Designing a minibinder for 2-oxoadipate dioxygenase/decarboxylase

Target sequence: MNTVEIFDALWKEYTERTPSAQKIKDLFITKGNNVFNDHVAFRTFDDERVNIEVLATPFIKAGYKECGDYHFEKKKLYAKHYEHATDKDAPRVFISQLLTKEFSNDLQETVKNMIDAIPSENLNPQELVFKGRLWEQPSFDVYEKLQEETEYAAWLYVNGFCSNHFTVDVNKLDTFNSLQEVNEFVKENGFKMNTSGGEIKGTPAEFLEQSSILADTIPVAFKEITKEITSCYYEFSFRHPMQNGELYSGFIAGSADKIFESTDMKLQDK

Starting binder: NALLERYKKRLREAYEELVEELKGLPPEERREKFIERFKAAFRSLFMEMMEIDPNEALGEMLADYFFELVDEFDDQ

A model of the two together, with the target as the first chain:
């Protein structure tokens, strides 16, 4: 599959779980914009059968190259991002994996059983990101136990390896000059922003600002009960030039967040 | 480490520019403005340095130097 075919298929599936994303994209188009994606994000586990490198397979075949890697100590994630070698308009691909050994033995066993239950004919690296949930119908009791330790694993348990979110490249929205303006437009059109930790994450000084709508919810048929579960959100990013004039192309790692949070606290105490 | 020393130098240059720029303000207003802008300069330089070498220890050393300069400002 080429890049257009990949992201068209991923978008179609993503908007079934995130109907607000299509509505907002249409609003941008009606305002006169061409809508480009800054990145598409995926979640997985660190098991070798489904890790970052395995999920990256269809993107590598489509001409993507590995670029940066990131550690998120608080969330116990490792991640890589990929960029298309020649198409500057292609979205970045961000793939994280849960460091399962840093969680309880019960979580580790649950994850192992999920992956062990995937029939070997369905473990095709080229197809994992397109197939959704590959294990048996989830249990609500198991979902709740996972969520107590990490929302990341609970989400994967319900959704599988499909795209977690799409992010709009605000730099390419010609009718806006800032992420703040995008957020105000989205709110004026009846959507709510995620304000947890602030409406805008990052600053121009960090070269990347991000915001998102509140996640949509979808009904999930668990073994025990059908329940409305948080699905996905649509995200927006605005990048700023570094001192050399180039736009920052990476992501904000957990180590940067940790140090900036620590320095802010220390400055407040002085 | 040559990279760290380069970024310490750039942070000191930002410090000296800010101190000079803010000289005309009342002392309390001067400190508030200095902290706001110097913190932004630190974050930008931190991000640029980590892009070249993602060694967390270098980032921590630059943060230590940032606070040495904040202390220097407060001693003036």
């Amino acid at each position: 599959m080429n890049t257009v075919e990949i992201f068209d298929a991923l978008w179609k599936e993503y908007t079934e779980r995130t109907p607000s994303a299509q509505k907002i994209k249409d609003l941008f188009i009606t305002k006169g914009n061409n809508v480009f994606n800054d990145h598409v994000a995926f979640r997985t586990f660190d098991d070798e059968r489904v890790n970052i490198e395995v999920l990256a397979t269809p993107f590598i075949k489509a001409g993507y190259k590995e670029c940066g890697d990131y550690h998120f100590e608080k969330k116990k994630l490792y991640a890589k991002h990929y960029e298309h070698a020649t198409d500057k308009d292609a979205p970045r691909v961000f793939i994280s994996q849960l460091l399962t050994k840093e969680f309880s033995n019960d979580l580790q066993e649950t994850v192992k059983n999920m992956i062990d239950a995937i029939p070997s004919e369905n473990l095709n690296p080229q197809e994992l990101v397109f197939k959704g949930r590959l294990w048996e119908q989830p249990s609500f009791d198991v979902y709740e136990k996972l969520q107590e330790e990490t929302e990341y694993a609970a989400w994967l348990y319900v959704n599988g390896f499909c795209s977690n979110h799409f992010t709009v490249d605000v730099n390419k929205l010609d009718t806006f000059n800032s992420l703040q303006e995008v957020n105000e437009f989205v709110k004026e059109n009846g959507f709510k922003m995620n304000t947890s930790g602030g409406e805008i994450k990052g600053t121009p000084a960090e070269f990347l600002e991000q915001s998102s709508i509140l996640a949509d919810t979808i009904p999930v048929a668990f073994k025990e009960i059908t329940k409305e579960i948080t699905s996905c959100y649509y995200e927006f990013s605005f990048r700023h030039p570094m001192q050399n004039g180039e736009l920052y192309s990476g992501f904000i790692a957990g180590s940067a967040d940790k140090i900036f949070e620590s320095t802010d606290m220390k400055l407040q105490d002085k | 480490n040559a990279l760290l020393e380069r970024y310490k130098k750039r942070l000191r240059e930002a410090y000296e520019e800010l101190v000079e720029e803010l000289k005309g303000l009342p002392p309390e207003e001067r400190r508030e403005k200095f902290i706001e802008r110097f913190k932004a300069a630190f974050r930008s330089l931190f991000m640029e340095m980590m892009e070249i070498d993602p060694n967390e220890a270098l980032g921590e050393m630059l943060a230590d130097y940032f606070f040495e300069l904040v202390d220097e400002f407060d001693d003036q």

None of these binders has been made or tested, so every structure and binding effect is a prediction.

Design 1. Problem: Is the M47F, F67L variant predicted to bind more strongly than the starting binder, our first reference? Solution: No, it is predicted to bind far more weakly. On the binder's second helix, Met47 lies against target Glu206, Phe207, Tyr248 and Phe260. Phe47 trades Phe207 and Tyr248 for Ile252 and Ala256. Nearby, binder Arg43 loses its salt bridge to target Glu206, and binder Ser44 its backbone hydrogen bond to target Ala205. On the third helix, the smaller Leu67 no longer reaches target Lys270. A rigid ring may fit position 47 less well than flexible methionine, but either substitution could be responsible.

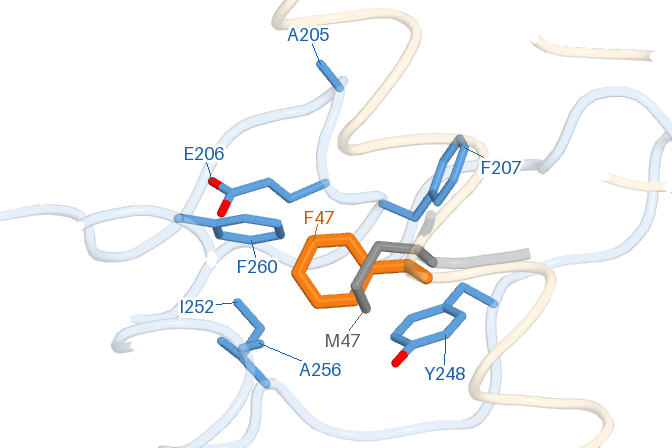
M47F, with the old side chain in gray, the new one in orange and target residues, including Glu206, Phe207, Tyr248 and Phe260, in blue. Only one of the repeated predictions is pictured each time, with dashes for its possible hydrogen bonds; the discussion ignores those that don't recur across predictions.

Design 2. Problem: Would R43P with E60D be expected to compromise the binder's hold on the target? Solution: Yes, severely, and no reliable bound structure emerges. In the reference, binder Arg43 rests on target Phe260 and forms salt bridges with Glu206 and Asp264. Proline cannot make those bridges and tends to disrupt helices, so it is the likelier cause. However, binder Glu60, which grazes target Ile259, is shortened at the same time.

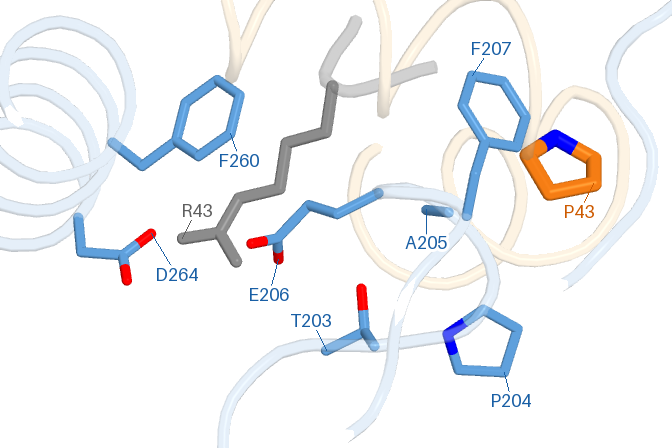
R43P overlaid on the reference pose, with target Glu206, Phe260 and Asp264.

Design 3. Problem: Is the E48F, E56R variant modelled as worse at binding than the reference? Solution: Yes, far worse, with no dependable placement on the target. Binder Glu48 ordinarily lies against target Phe207 and Met242 and hydrogen-bonds to the backbone of Gln243, a bond that a phenylalanine side chain cannot make. Binder Glu56 touches target Ser255, and arginine puts a longer, oppositely charged side chain there. The two effects cannot be separated.

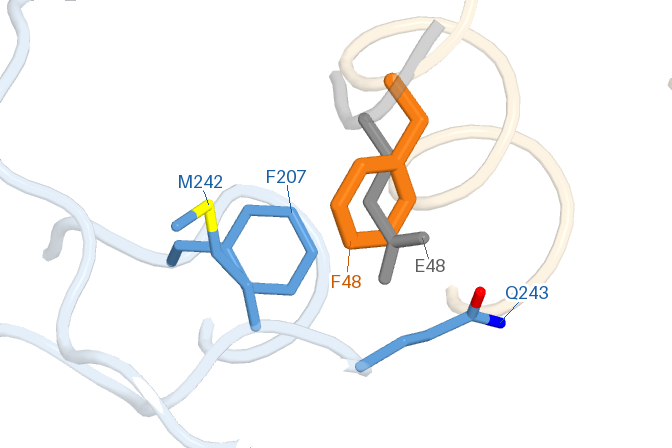
E48F beside target Phe207, Met242 and Gln243.

Design 4. Problem: Do K39H and F46Y together favour or disfavour predicted binding? Solution: They favour it, and this design becomes the reference. Binder Lys39 forms a salt bridge with target Asp264 and touches Leu267. His39 gives up the bridge but hydrogen-bonds to Thr263 and fits against Thr263, Asp264 and Leu267. Binder Tyr46 keeps phenylalanine's contacts with target Ala256, Ile259 and Phe260. Elsewhere, binder Arg43 loses its bridge to target Asp264 and meets Ala205, while binder Ala63 meets target Ile259. Histidine's compact polar ring may suit this partly polar patch, though neither substitution can be credited alone.

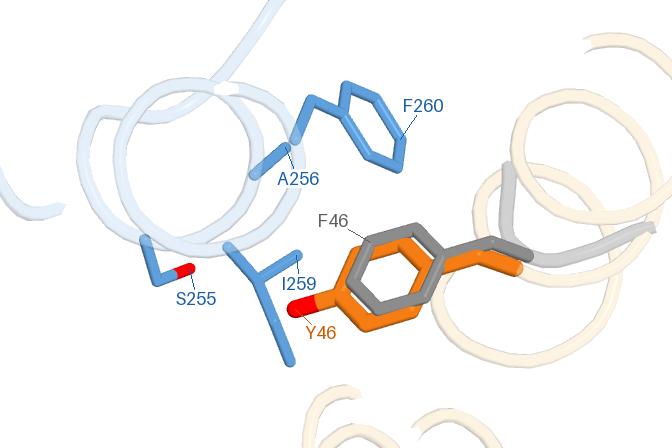
F46Y beside target Ser255, Ala256, Ile259 and Phe260.

Design 5. Problem: Is S44K with F67L a neutral change for predicted binding? Solution: No, it is highly detrimental, leaving the binding mode uncertain. Binder Ser44 sits against target Phe207 and close enough to Ala205 for their backbones to hydrogen-bond. A long lysine may crowd that approach. Binder Phe67 covers target Thr263, Lys266 and Leu267, and leucine offers less surface. F67L also appears in design 1, so it may contribute to both losses.

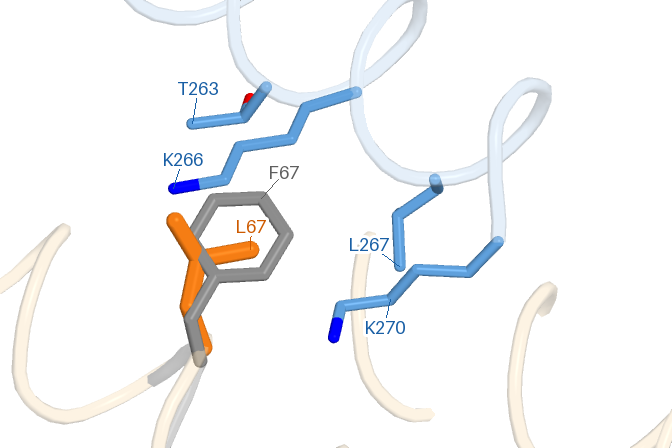
F67L overlaid on the reference pose, with target Thr263, Lys266, Leu267 and Lys270.

Design 6. Problem: Does F42M improve predicted binding? Solution: No, predicted binding is far worse, and the binder has no well-defined position on the target. Binder Phe42, on the second helix, rests against target Phe260. Methionine is also hydrophobic, but it is flexible and has no flat aromatic face. Since this is the only substitution, the result suggests that hydrophobicity alone is not enough here.

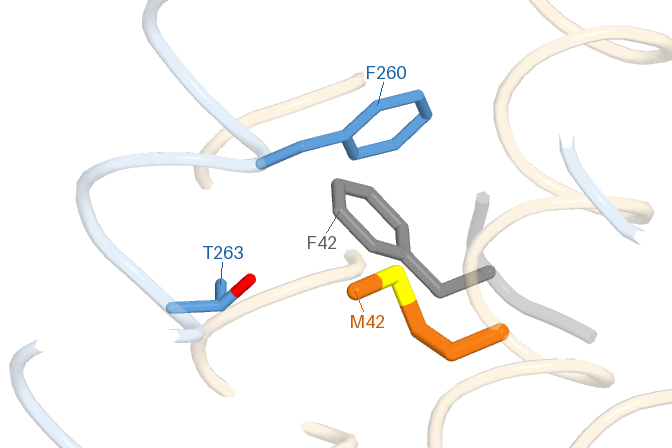
F42M beside target Phe260 and Thr263.

Design 7. Problem: Is the K33R variant a stronger binder in the predictions? Solution: Yes, stronger, and it becomes the reference. Position 33 lies on the binder's second helix, and neither lysine nor arginine makes lasting contact with the target. The positive charge is also unchanged. The contacts do not explain the gain.

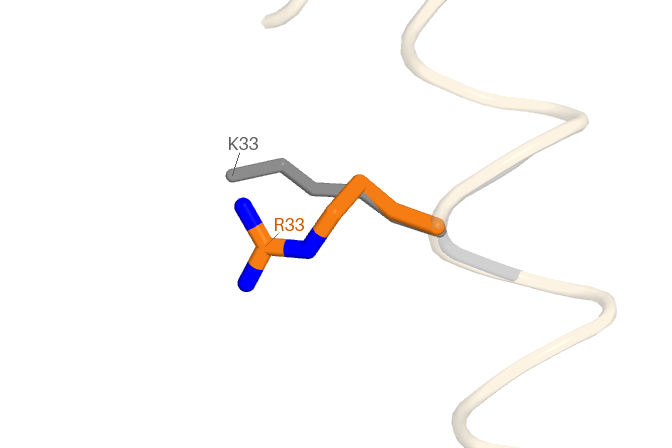
K33R, with no target residue near enough to be drawn.

Design 8. Problem: Would E48M with E51D likely compromise the binder's hold? Solution: Yes, the predicted hold weakens. Binder Met48 lies against target Phe207, Met242 and Gln243 but lacks glutamate's hydrogen bond to the Gln243 backbone. Hydrogen bonds from binder Arg10 to target Gln243 and from binder Arg43 to target Thr203 also disappear. Binder residue 51 only brushes target Tyr248, as either glutamate or aspartate. The added packing may not make up for the lost hydrogen bonds, although E51D could also contribute.

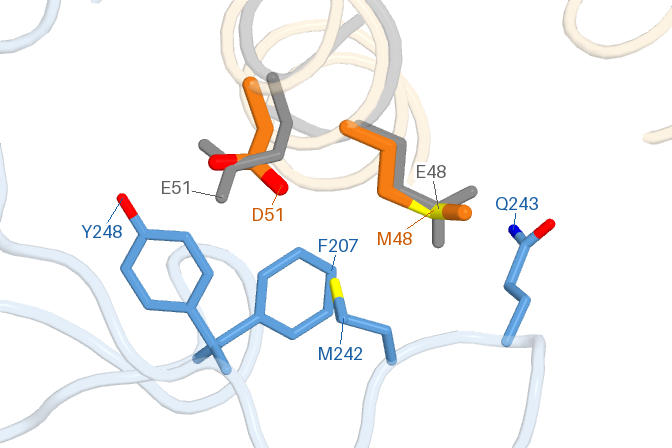
E48M and E51D with target Phe207, Met242, Gln243 and Tyr248.

Design 9. Problem: Is the E60Q variant predicted to be worse at binding than the reference? Solution: Yes, far worse. On the binder's third helix, both Glu60 and Gln60 make only glancing contact with target Ile259. The one other difference is a new contact between binder His39 and target Thr263, so the contacts do not account for the drop. The substitution removes a negative charge, but design 2 keeps that charge with aspartate and also fares poorly, albeit alongside R43P.

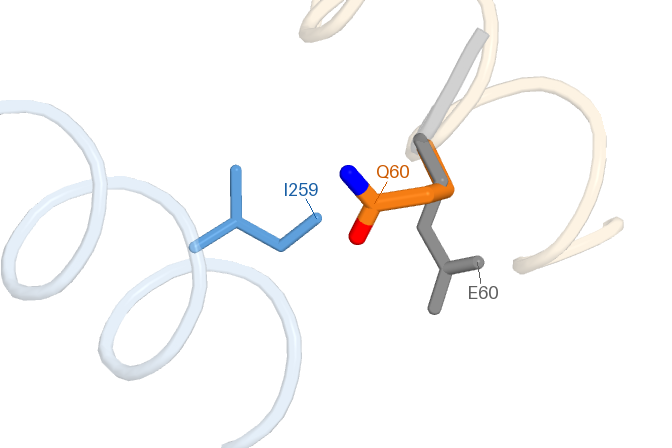
E60Q beside target Ile259.

Design 10. Problem: Do I35R and E51A together favour or disfavour binding in the model? Solution: They favour predicted binding, and this design becomes the reference. Binder Ile35 touches target Leu267. Arg35 keeps that contact and adds hydrogen bonds to the backbones of Leu267 and Lys270. Binder Arg31 also gains a bond to the Lys270 backbone, while binder Val70 loses contact with that residue. Binder Ala51, like the glutamate it replaces, just skims target Tyr248. Arginine plausibly suits this spot because its stem can lie on leucine while its tip reaches backbone carbonyls, but its effect is not isolated from that of E51A.

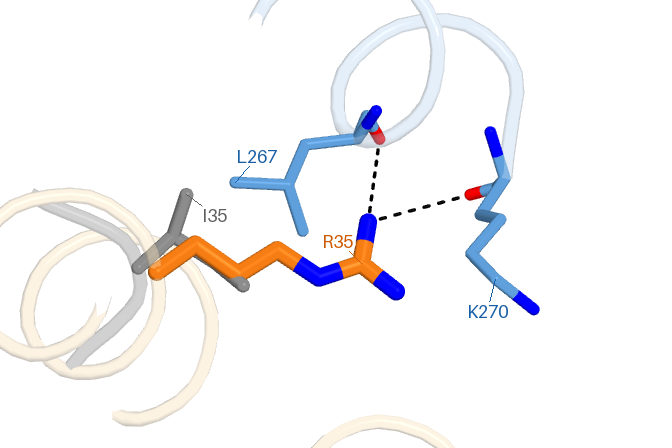
I35R beside target Leu267 and Lys270.

Design 11. Problem: Is E48K with A63D neutral as far as predicted binding goes? Solution: No, it is very detrimental, and no trustworthy complex results. Lysine reverses the charge of binder Glu48 and cannot accept a hydrogen bond from the backbone of target Gln243. On the third helix, aspartate puts a charge where the small, nonpolar binder Ala63 meets target Ile259. Either mismatch could explain the loss.

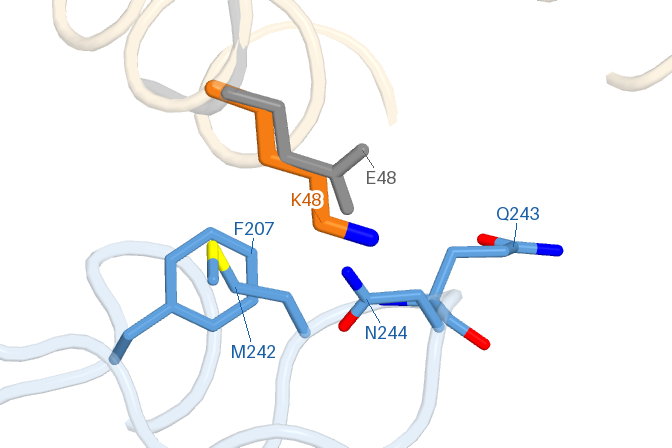
E48K overlaid on the reference pose, with target Phe207, Met242, Gln243 and Asn244.

Design 12. Problem: Does F42H make the binder bind better in the predictions? Solution: No, it is predicted to bind far worse, without a clear binding mode. Binder Phe42 now contacts both target Phe260 and Thr263. Histidine keeps an aromatic ring, but a smaller and more polar one. Taken with F42M, this suggests that the site needs a side chain that is both aromatic and nonpolar.

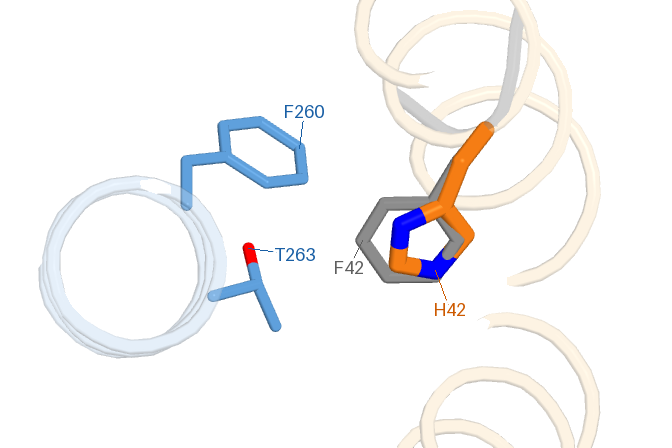
F42H overlaid on the reference pose, with target Phe260 and Thr263.

Design 13. Problem: Is the Y46F, E48R variant expected to be a stronger binder? Solution: No, it is expected to be far weaker, and its position on the target is unresolved. Y46F removes a hydroxyl and restores the starting residue, which contacts the same target Ala256, Ile259 and Phe260 in the starting complex. That makes E48R the likelier cause, since it replaces the binder's hydrogen-bond partner for target Gln243 with a long, positive side chain. The pairing leaves this unproven.

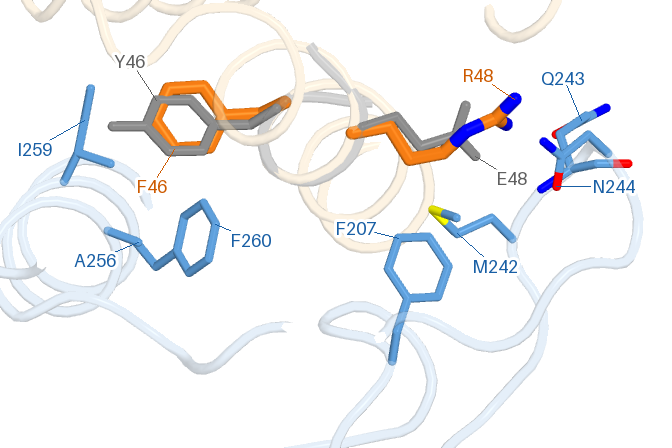
Y46F and E48R overlaid on the reference pose, with target Phe207, Met242, Gln243, Ala256, Ile259 and Phe260.

Design 14. Problem: Would R31W with E48H likely loosen the binder's hold? Solution: Yes, the predicted hold is far weaker, and no convincing bound arrangement is found. Bulky tryptophan replaces binder Arg31, which hydrogen-bonds to the backbone of target Lys270. At the other end of the interface, histidine lacks the reach and negative charge of binder Glu48 beside target Gln243. Every design that replaces Glu48 fares worse, which points to its importance, though each carries a second substitution.

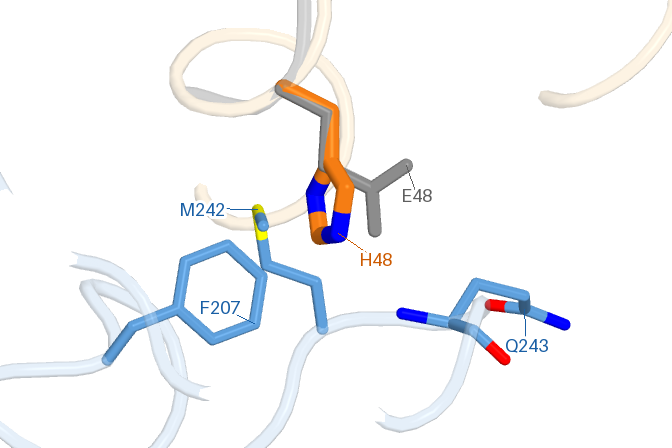
E48H overlaid on the reference pose, with target Phe207, Met242 and Gln243.

Design 15. Problem: Is the R31E, V70D variant computed to be worse at binding than the reference? Solution: Yes, far worse. Binder Asp70 and Asp74 gain salt bridges to target Lys270, but Asp70 gives up valine's contact with target Leu267. Binder Glu31 loses arginine's bond to the Lys270 backbone, and binder Arg35 loses both its own bond there and its packing against Leu267. Farther away, binder Phe42 gains target Ile259 and binder Met47 loses target Ile252. The new salt bridges apparently do not compensate for the lost backbone bonds and nonpolar contacts.

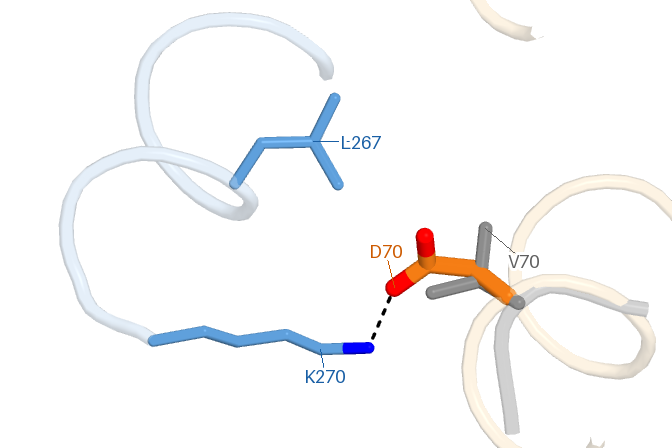
V70D beside target Leu267 and Lys270.

The best binder overall is design 10, which carries K33R, I35R, K39H, F46Y and E51A. It is predicted to bind far better than the starting binder, and its interface is modelled with confidence.

Final binder: NALLERYKKRLREAYEELVEELKGLPPEERRERFRERFHAAFRSLYMEMMAIDPNEALGEMLADYFFELVDEFDDQ

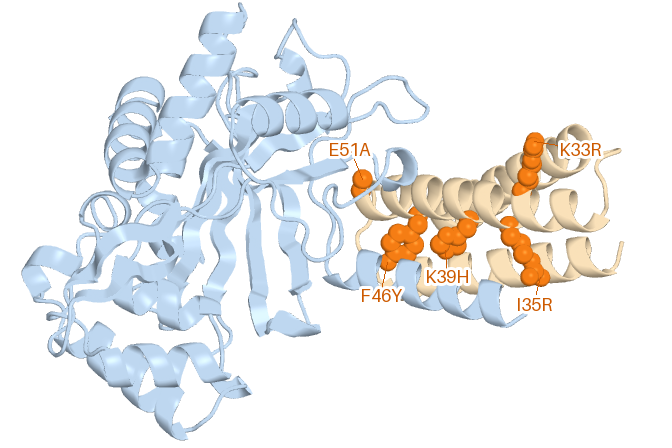
The whole final complex, with the target in pale blue, the binder in pale orange and side chains that differ from the start as orange spheres.

The predictions favour a binder that covers the target's hydrophobic surface with its second and third helices. Around target Phe260, they favour a nonpolar aromatic ring at binder position 42, an aromatic residue at 46 and flexible methionine at 47. Small Ala63 meets target Ile259, while binder Phe67 and Val70 cover target Leu267.

Polar contacts frame this core. At one end, binder Arg43 pairs with target Glu206, small Ser44 approaches the backbone of target Ala205, and Glu48 bonds to that of target Gln243. Toward the other, binder His39 bonds to target Thr263, Arg31 and Arg35 reach the target backbone around Leu267 and Lys270, and Asp71 pairs with Lys270. The predictions also favour Arg33 and Glu60 in the binder, for reasons the contacts do not reveal.

The clearest changes to avoid are F42M, F42H and E60Q, each predicted to be very costly on its own. Paired substitutions argue more tentatively against replacing binder Arg31, Met47, Glu48 or Phe67, and against proline at 43, a long side chain at 44 or a negative charge at 63 or 70.